# Reading a nanobody interface with a Nocardia YciI family protein

The target, a YciI family protein from Nocardia: MAYFVLKFVPHRPDFPADLSAAESSVMNEHFAYWQKCLQDRIAVVYGPVGDPGGVWGLAVVEVGTLADAHALRDRDPVVVGDLGVTEVYPMLNALVR

The starting nanobody: EVQLVESGGGVVQPGGSLRLSCAASGSIGFVYQMAWYRQAPGKQRELVALIRVGDVTKSADSVKGRFTISRVNAKDTVYLQMNSLRPEDTALYYCYMLSFINALPFHYWGQGTLVTVSS

Structure prediction before any mutation:
């Protein structure tokens, strides 16, 4: 098992201040998706990051391979719905509680 | 219940100044951004200025050098200092807040305060 960072970068710098109704629905599915990942102990931590340059999403996951992390990215409702791009990075070391 | 209360609008001559304020109250969560928007008759609502965490600000090109957004430490109040006012600044000015509670975003709008710049 290894740890990976998933960084969701929205397409627009004013996201989520400018969400449409359709995008709000995708965001609700997205929150439910990561809540499930937390419950299943796939995700270690998930949440929006208050970057002054624009909000982005962070997930840290524990999975077997990079391919498993890519699969988690590809199933995320915000990726499926094209609200942004999720970058995936292996953690070179991880200290967890 | 979250409320945004704007004040400071009024009638002013060209070249004059006004200071708008917006006070947020209620269970507002983590405030990421507050902003001022305006809408003139027959026009789309537009961003005037915003302030984010860390006191990072942005302003529309049309108001740069004339308008300044600010906030008071440890308060949920923002100000818009409006200097060198022009007739094209005439609009209804709205306060906006984006906050987060348990990773969920919440958007709030004030009712607006009218600014009229005329001779």
């Amino acid at each position: 098992m290894a740890y990976f960072v998933l960084k969701f970068v929205p397409h627009r710098p004013d996201f989520p201040a400018d969400l449409s109704a359709a995008e709000s629905s995708v965001m609700n599915e997205h929150f439910a998706y990561w809540q499930k990942c937390l419950q299943d102990r796939i995700a270690v931590v998930y949440g929006p990051v208050g970057d002054p340059g624009g909000v982005w999403g962070l997930a840290v996951v524990e999975v077997g391979t990079l391919a498993d992390a890519h699969a988690l990215r590809d199933r995320d409702p915000v990726v499926v719905g094209d609200l942004g791009v999720t970058e995936v990075y292996p953690m070179l070391n991880a200290l967890v509680r | 219940e979250v409320q945004l209360v704007e004040s400071g609008g009024g009638v002013v001559q060209p070249g004059g100044s006004l200071r708008l304020s917006c006070a947020a109250s209620g269970s507002i969560g983590f405030v990421y951004q507050m902003a001022w928007y305006r809408q003139a008759p027959g026009k789309q609502r537009e961003l005037v200025a915003l302030i984010r965490v860390g006191d990072v600000t942005k302003s529309a090109d049309s108001v740069k050098g004339r308008f300044t957004i600010s906030r008071v430490n440890a308060k949920d109040t923002v100000y818009l200092q409006m200097n060198s006012l022009r007739p094209e600044d005439t609009a209804l000015y709205y306060c906006y807040m984006l906050s987060f509670i348990n990773a969920l975003p919440f958007h709030y709008w004030g009712q607006g305060t009218l600014v009229t710049v005329s001779s």

The site includes target loop residues P13 and D14, helical P16, A17 and F31, P48 on a strand, and the G50–V55 loop. Binder Y32 in CDR1 and R52 in CDR2 meet the loops, while CDR3 covers the helices and strand.

Every structure and outcome here is computed, and none comes from an assay. Numbering is sequential along each chain, with no antibody scheme. Residues belong to the binder unless marked as the target's. Each step starts from the working design, the best so far.

## Step 1: R52K, Y96T and L98R

How does this variant compare with the starting nanobody?

Prediction: It falls far short. No reliable pose emerges, so the new contacts are unknown. The original side chains form a salt bridge to target D14 (R52) and pack against target P16 or A17 (Y96, L98). Burying arginine at 98 could be costly, but no substitution can be singled out.

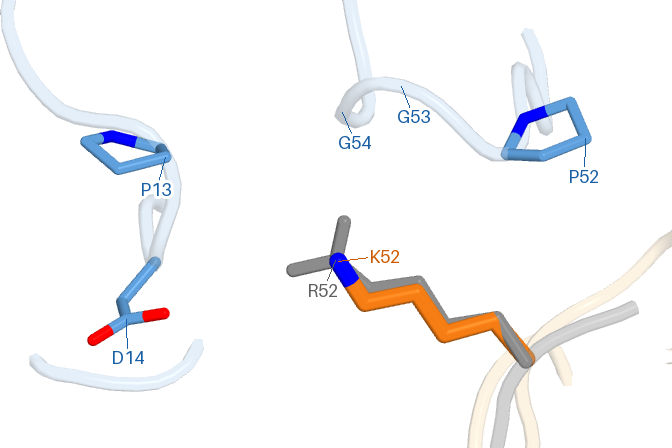
R52K near target P13, D14 and P52, with the old side chain gray, the new one orange and the target blue. These views use one predicted model apiece and draw its polar contacts as dashes; the description keeps to bonds found in a majority of the models.

## Step 2: R52N and P105Q

What happens to binding with this pair?

Prediction: It weakens. N52 still holds target P52 but loses the D14 salt bridge and P13 backbone hydrogen bond. Q105 only grazes target P16, where proline lies against both P16 and F31. The pose shifts, and new contacts elsewhere apparently cannot offset these losses and reduced packing by L98 and F100.

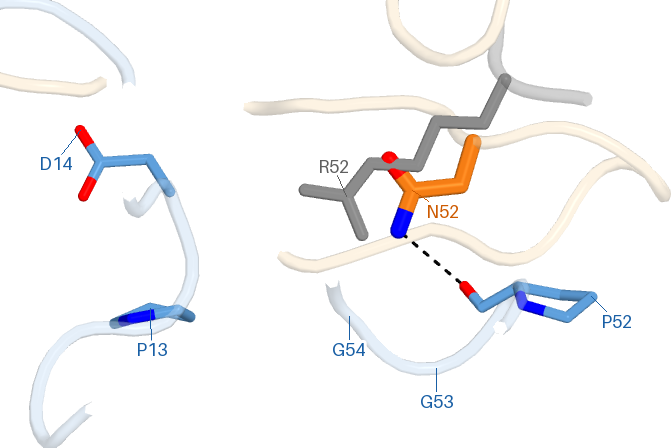
R52N beside target P13, D14 and P52.

## Step 3: R52W and Y96F

Would the nanobody fare better or worse with these substitutions?

Prediction: Much worse, with no dependable pose. Bulky, neutral tryptophan cannot form R52's salt bridge to target D14, a plausible cause, though Y96 also loses its hydroxyl near target A17.

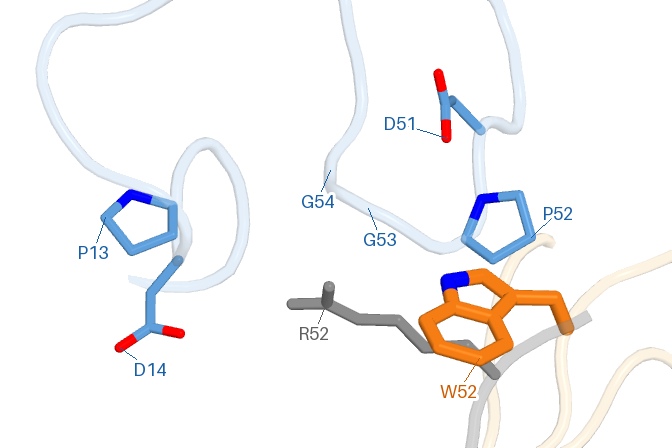
R52W near target D14, D51 and P52.

## Step 4: Y96K and H107N

Is this pair beneficial, detrimental or neutral?

Prediction: Beneficial. K96 trades packing on target A17 for a salt bridge to target D18. N107 keeps histidine's contacts with target P16 and A17 and adds a hydrogen bond to the D18 backbone. P105 also reaches target M27. These gains seem to outweigh R52 losing target D14 and V53 losing target P52. Both substitutions join the working design.

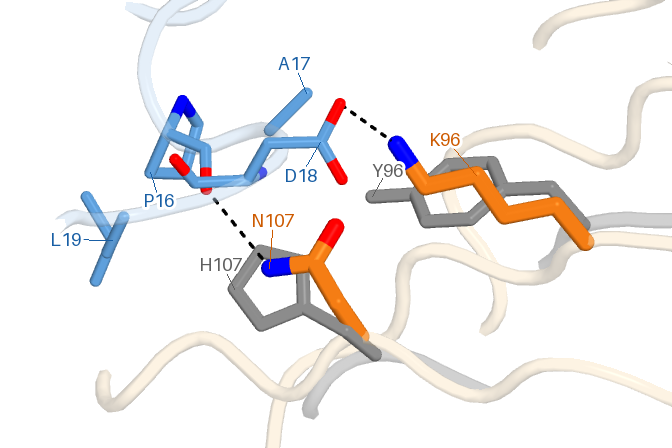
H107N and Y96K beside target P16, A17 and D18.

## Step 5: R52K, K96Q and A103M

How does this trio measure up to the working design?

Prediction: It falls short. K52 keeps arginine's hold on target P52, and M103 adds target G47 to alanine's packing. Neutral Q96, however, gives up the salt bridge to target D18, and P105 leaves target M27. The lost charge pair may matter, but it is not tested alone.

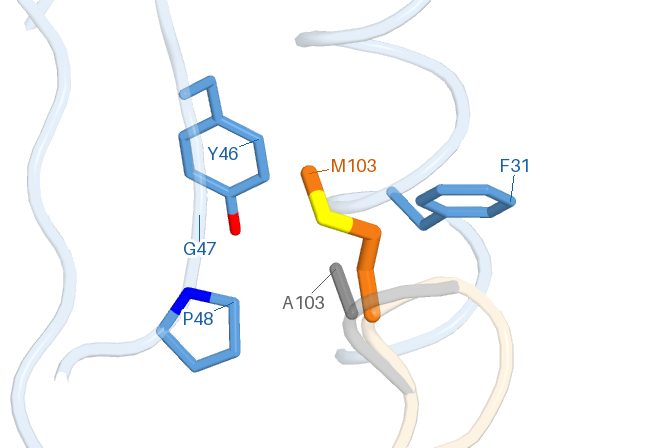
A103M against target F31, Y46, G47 and P48.

## Step 6: R52N, L98F and F100L

What do these three do to binding?

Prediction: It weakens sharply, and the pose is too uncertain to read. L98 normally covers target P16 and A17, and F100 spans target P16, P48 and V55. Exchanging their shapes may spoil that fit, although shortening R52 could contribute too.

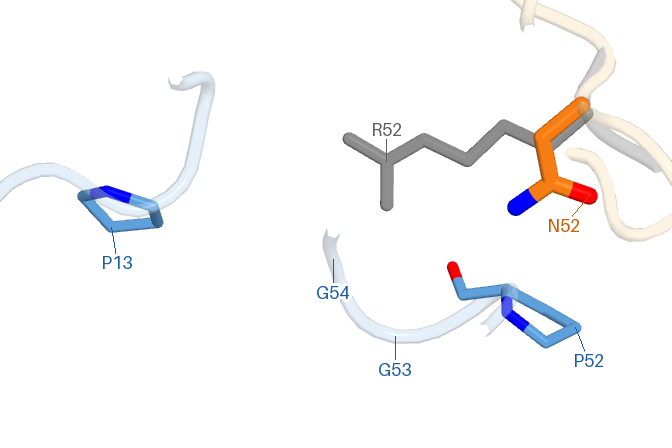
R52N laid onto the earlier pose, near target P13 and P52.

## Step 7: K58R

Would arginine here help or hurt?

Prediction: It helps. K58 in CDR2 has no consistent partner, whereas R58 forms a salt bridge with target D14, and R52 regains its own. The charge is unchanged, so arginine's reach and broad hydrogen-bonding tip probably make the difference. R58 is carried forward.

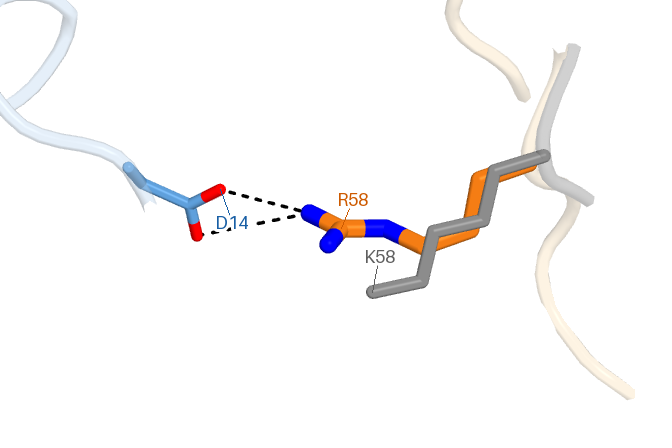
K58R beside target D14.

## Step 8: N107H

Which label fits this reversal: beneficial, detrimental or neutral?

Prediction: Strongly detrimental. Both side chains hydrogen-bond to the target P16 backbone and pack on target A17. P105 loses target M27, but the contacts hardly explain so large a drop. The result does suggest that N107 contributes to the gain in step 4.

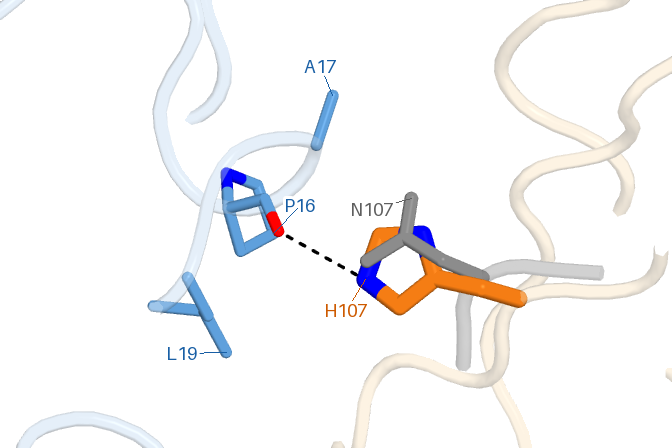
N107H near target P16, A17 and L19.

## Step 9: Y32F

How does phenylalanine compare with the current tyrosine?

Prediction: It binds less well. The ring still rests on target G50, D51 and V55, but the hydrogen bonds to the target D51 and G54 backbone disappear. Glycine-rich loops often expose their backbone, which may reward a hydroxyl.

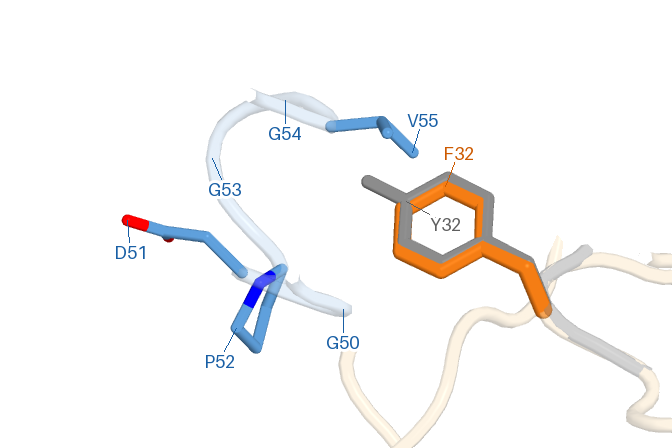
Y32F against the target G50–V55 loop.

## Step 10: R52K

What happens if we make this substitution alone?

Prediction: Binding gets weaker. Lysine keeps the packing and backbone hydrogen bond at target P52 but misses the D14 salt bridge. Y32 also loses its bond to target G54, and V53 leaves target G50. Positive charge alone seems insufficient, since arginine serves both loops at once.

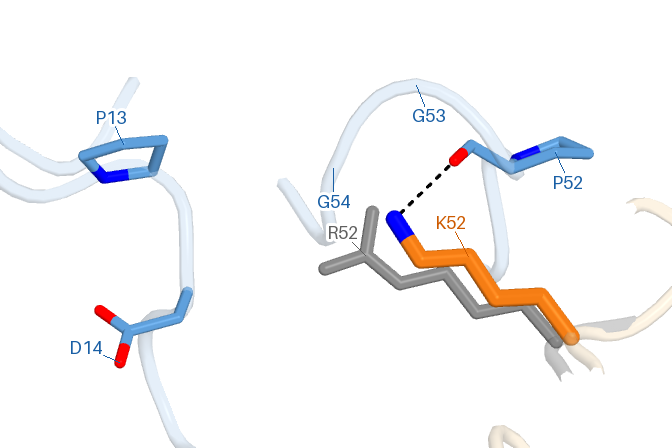
R52K beside target D14 and P52.

## Step 11: F30V, Q33E and L104R

Would this combination give a stronger or a weaker binder?

Prediction: A stronger one. R104 keeps leucine's packing on target F31 and adds a hydrogen bond to target N28, as suits a greasy stem with a polar tip. P105 gains contact with target F31, while N102 and A103 lose some packing. In CDR1, position 30 still has no stable contact and 33 still just brushes target A17. R104 offers the most visible explanation, but its effect is not isolated. All three are kept.

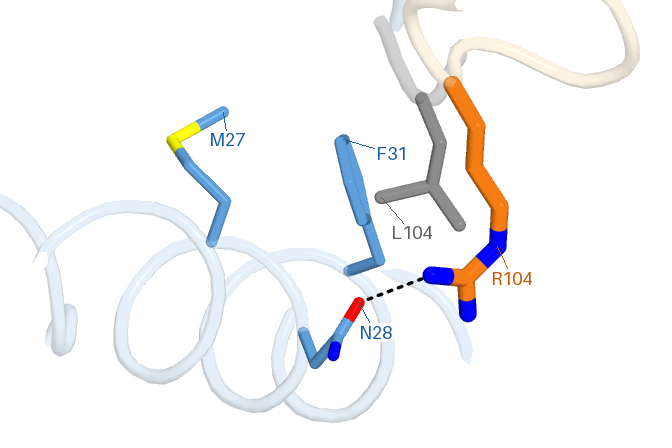
L104R near target M27, N28 and F31.

## Step 12: N107D

Is aspartate here beneficial, detrimental or neutral?

Prediction: Roughly neutral. D107 keeps packing on target A17 and moves its backbone hydrogen bond from target P16 to D18. That brings two negative charges close, and L98 loses target P16. New contact with target D18 may offset these costs. The working design retains N107.

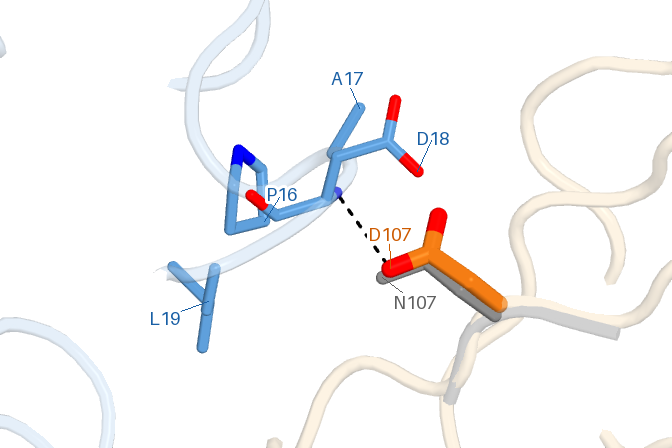
N107D beside target P16, A17 and D18.

## Step 13: Y32D and R52Y

How does this pair stand against the working design?

Prediction: Far below it. D32 loses tyrosine's hydrogen bonds and only skims target G50 and V55. Y52 still packs on target P52 but lacks arginine's hydrogen bond and its salt bridge to target D14. Loosening both loop contacts together probably explains the large loss.

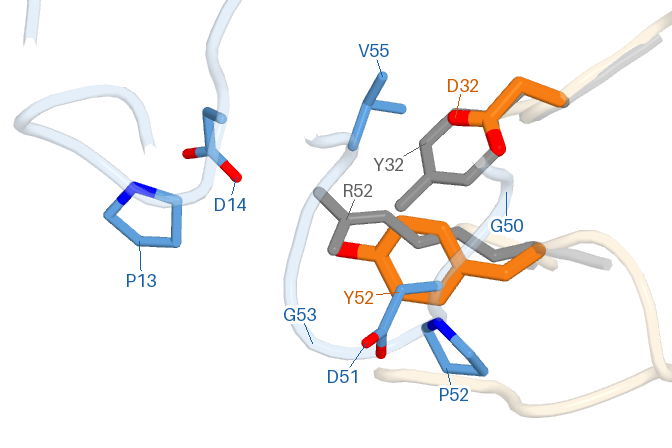
Y32D and R52Y near target D14, G50, P52 and V55.

## Step 14: Y32H

What does histidine here do to binding?

Prediction: Binding weakens. H32 packs on target G50 and V55 but loses both backbone hydrogen bonds and the packing on target D51. The smaller, more polar ring seems to cover this loop less well.

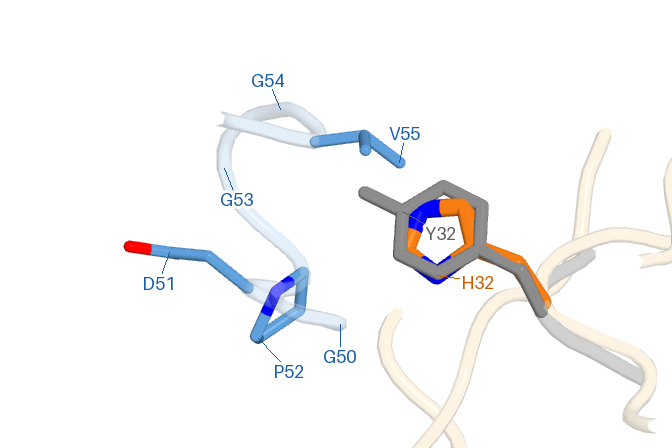
Y32H against the target G50–V55 loop.

## Step 15: P105L

Would leucine here be better or worse?

Prediction: Much worse. L105 keeps target P16 and exchanges F31 for L19 and M27. Meanwhile F100 loses target P16 and N107 loses target A17. Proline's compact, rigid ring may hold CDR3 in a shape that lets its neighbors pack.

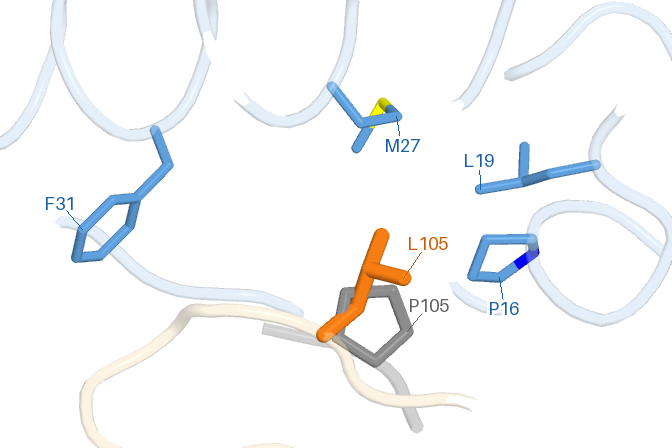
P105L among target P16, L19, M27 and F31.

## Step 16: Y32F

With V30, E33 and R104 now present, is Y32F beneficial, detrimental or neutral?

Prediction: About neutral. As in step 9, packing survives and the hydrogen bonds to target D51 and G54 vanish. The contacts do not explain the milder outcome, so the hydroxyl's value may depend on context. Y32 stays.

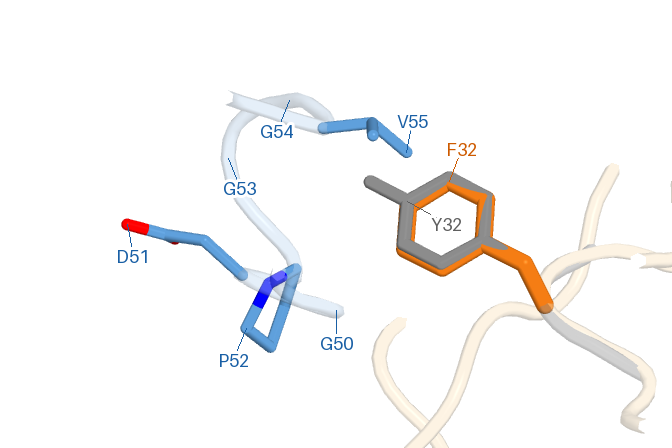
Y32F beside target G50, D51, G54 and V55.

## The final design

The best design comes from step 11 and carries F30V, Q33E, K58R, Y96K, L104R and H107N. It is predicted to bind far better than the start, with a confidently modelled interface.

Its sequence: EVQLVESGGGVVQPGGSLRLSCAASGSIGVVYEMAWYRQAPGKQRELVALIRVGDVTRSADSVKGRFTISRVNAKDTVYLQMNSLRPEDTALYYCKMLSFINARPFNYWGQGTLVTVSS

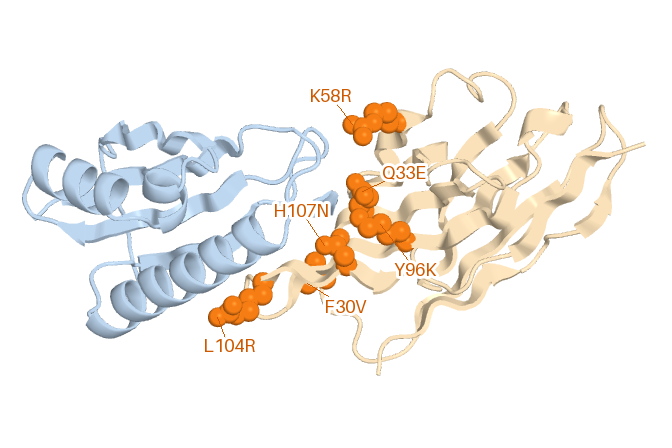
The final complex, with the target pale blue, the binder pale orange and the changed side chains as orange spheres.

## What this target wants

At the target's loops, the predictions favor arginines at binder positions 52 and 58, both paired with target D14, and a large aromatic ring at 32 over target G50, D51 and V55. Tyrosine is the safer choice there, though phenylalanine matches it in one background.

In CDR3, they favor P105 against target P16 and F31, and a small polar residue at 107, either asparagine or aspartate. L98 and F100 supply hydrophobic packing around target P16, but are never varied alone. Likewise, K96 and R104 earn their places only in combinations. In the final model, K96 hydrogen-bonds to the target A17 backbone in place of its earlier salt bridge, and R104 meets target N28 and F31.

The predictions argue against histidine at 32 or 107 and against replacing R52 or P105, even with a side chain of the same charge or another hydrophobic one.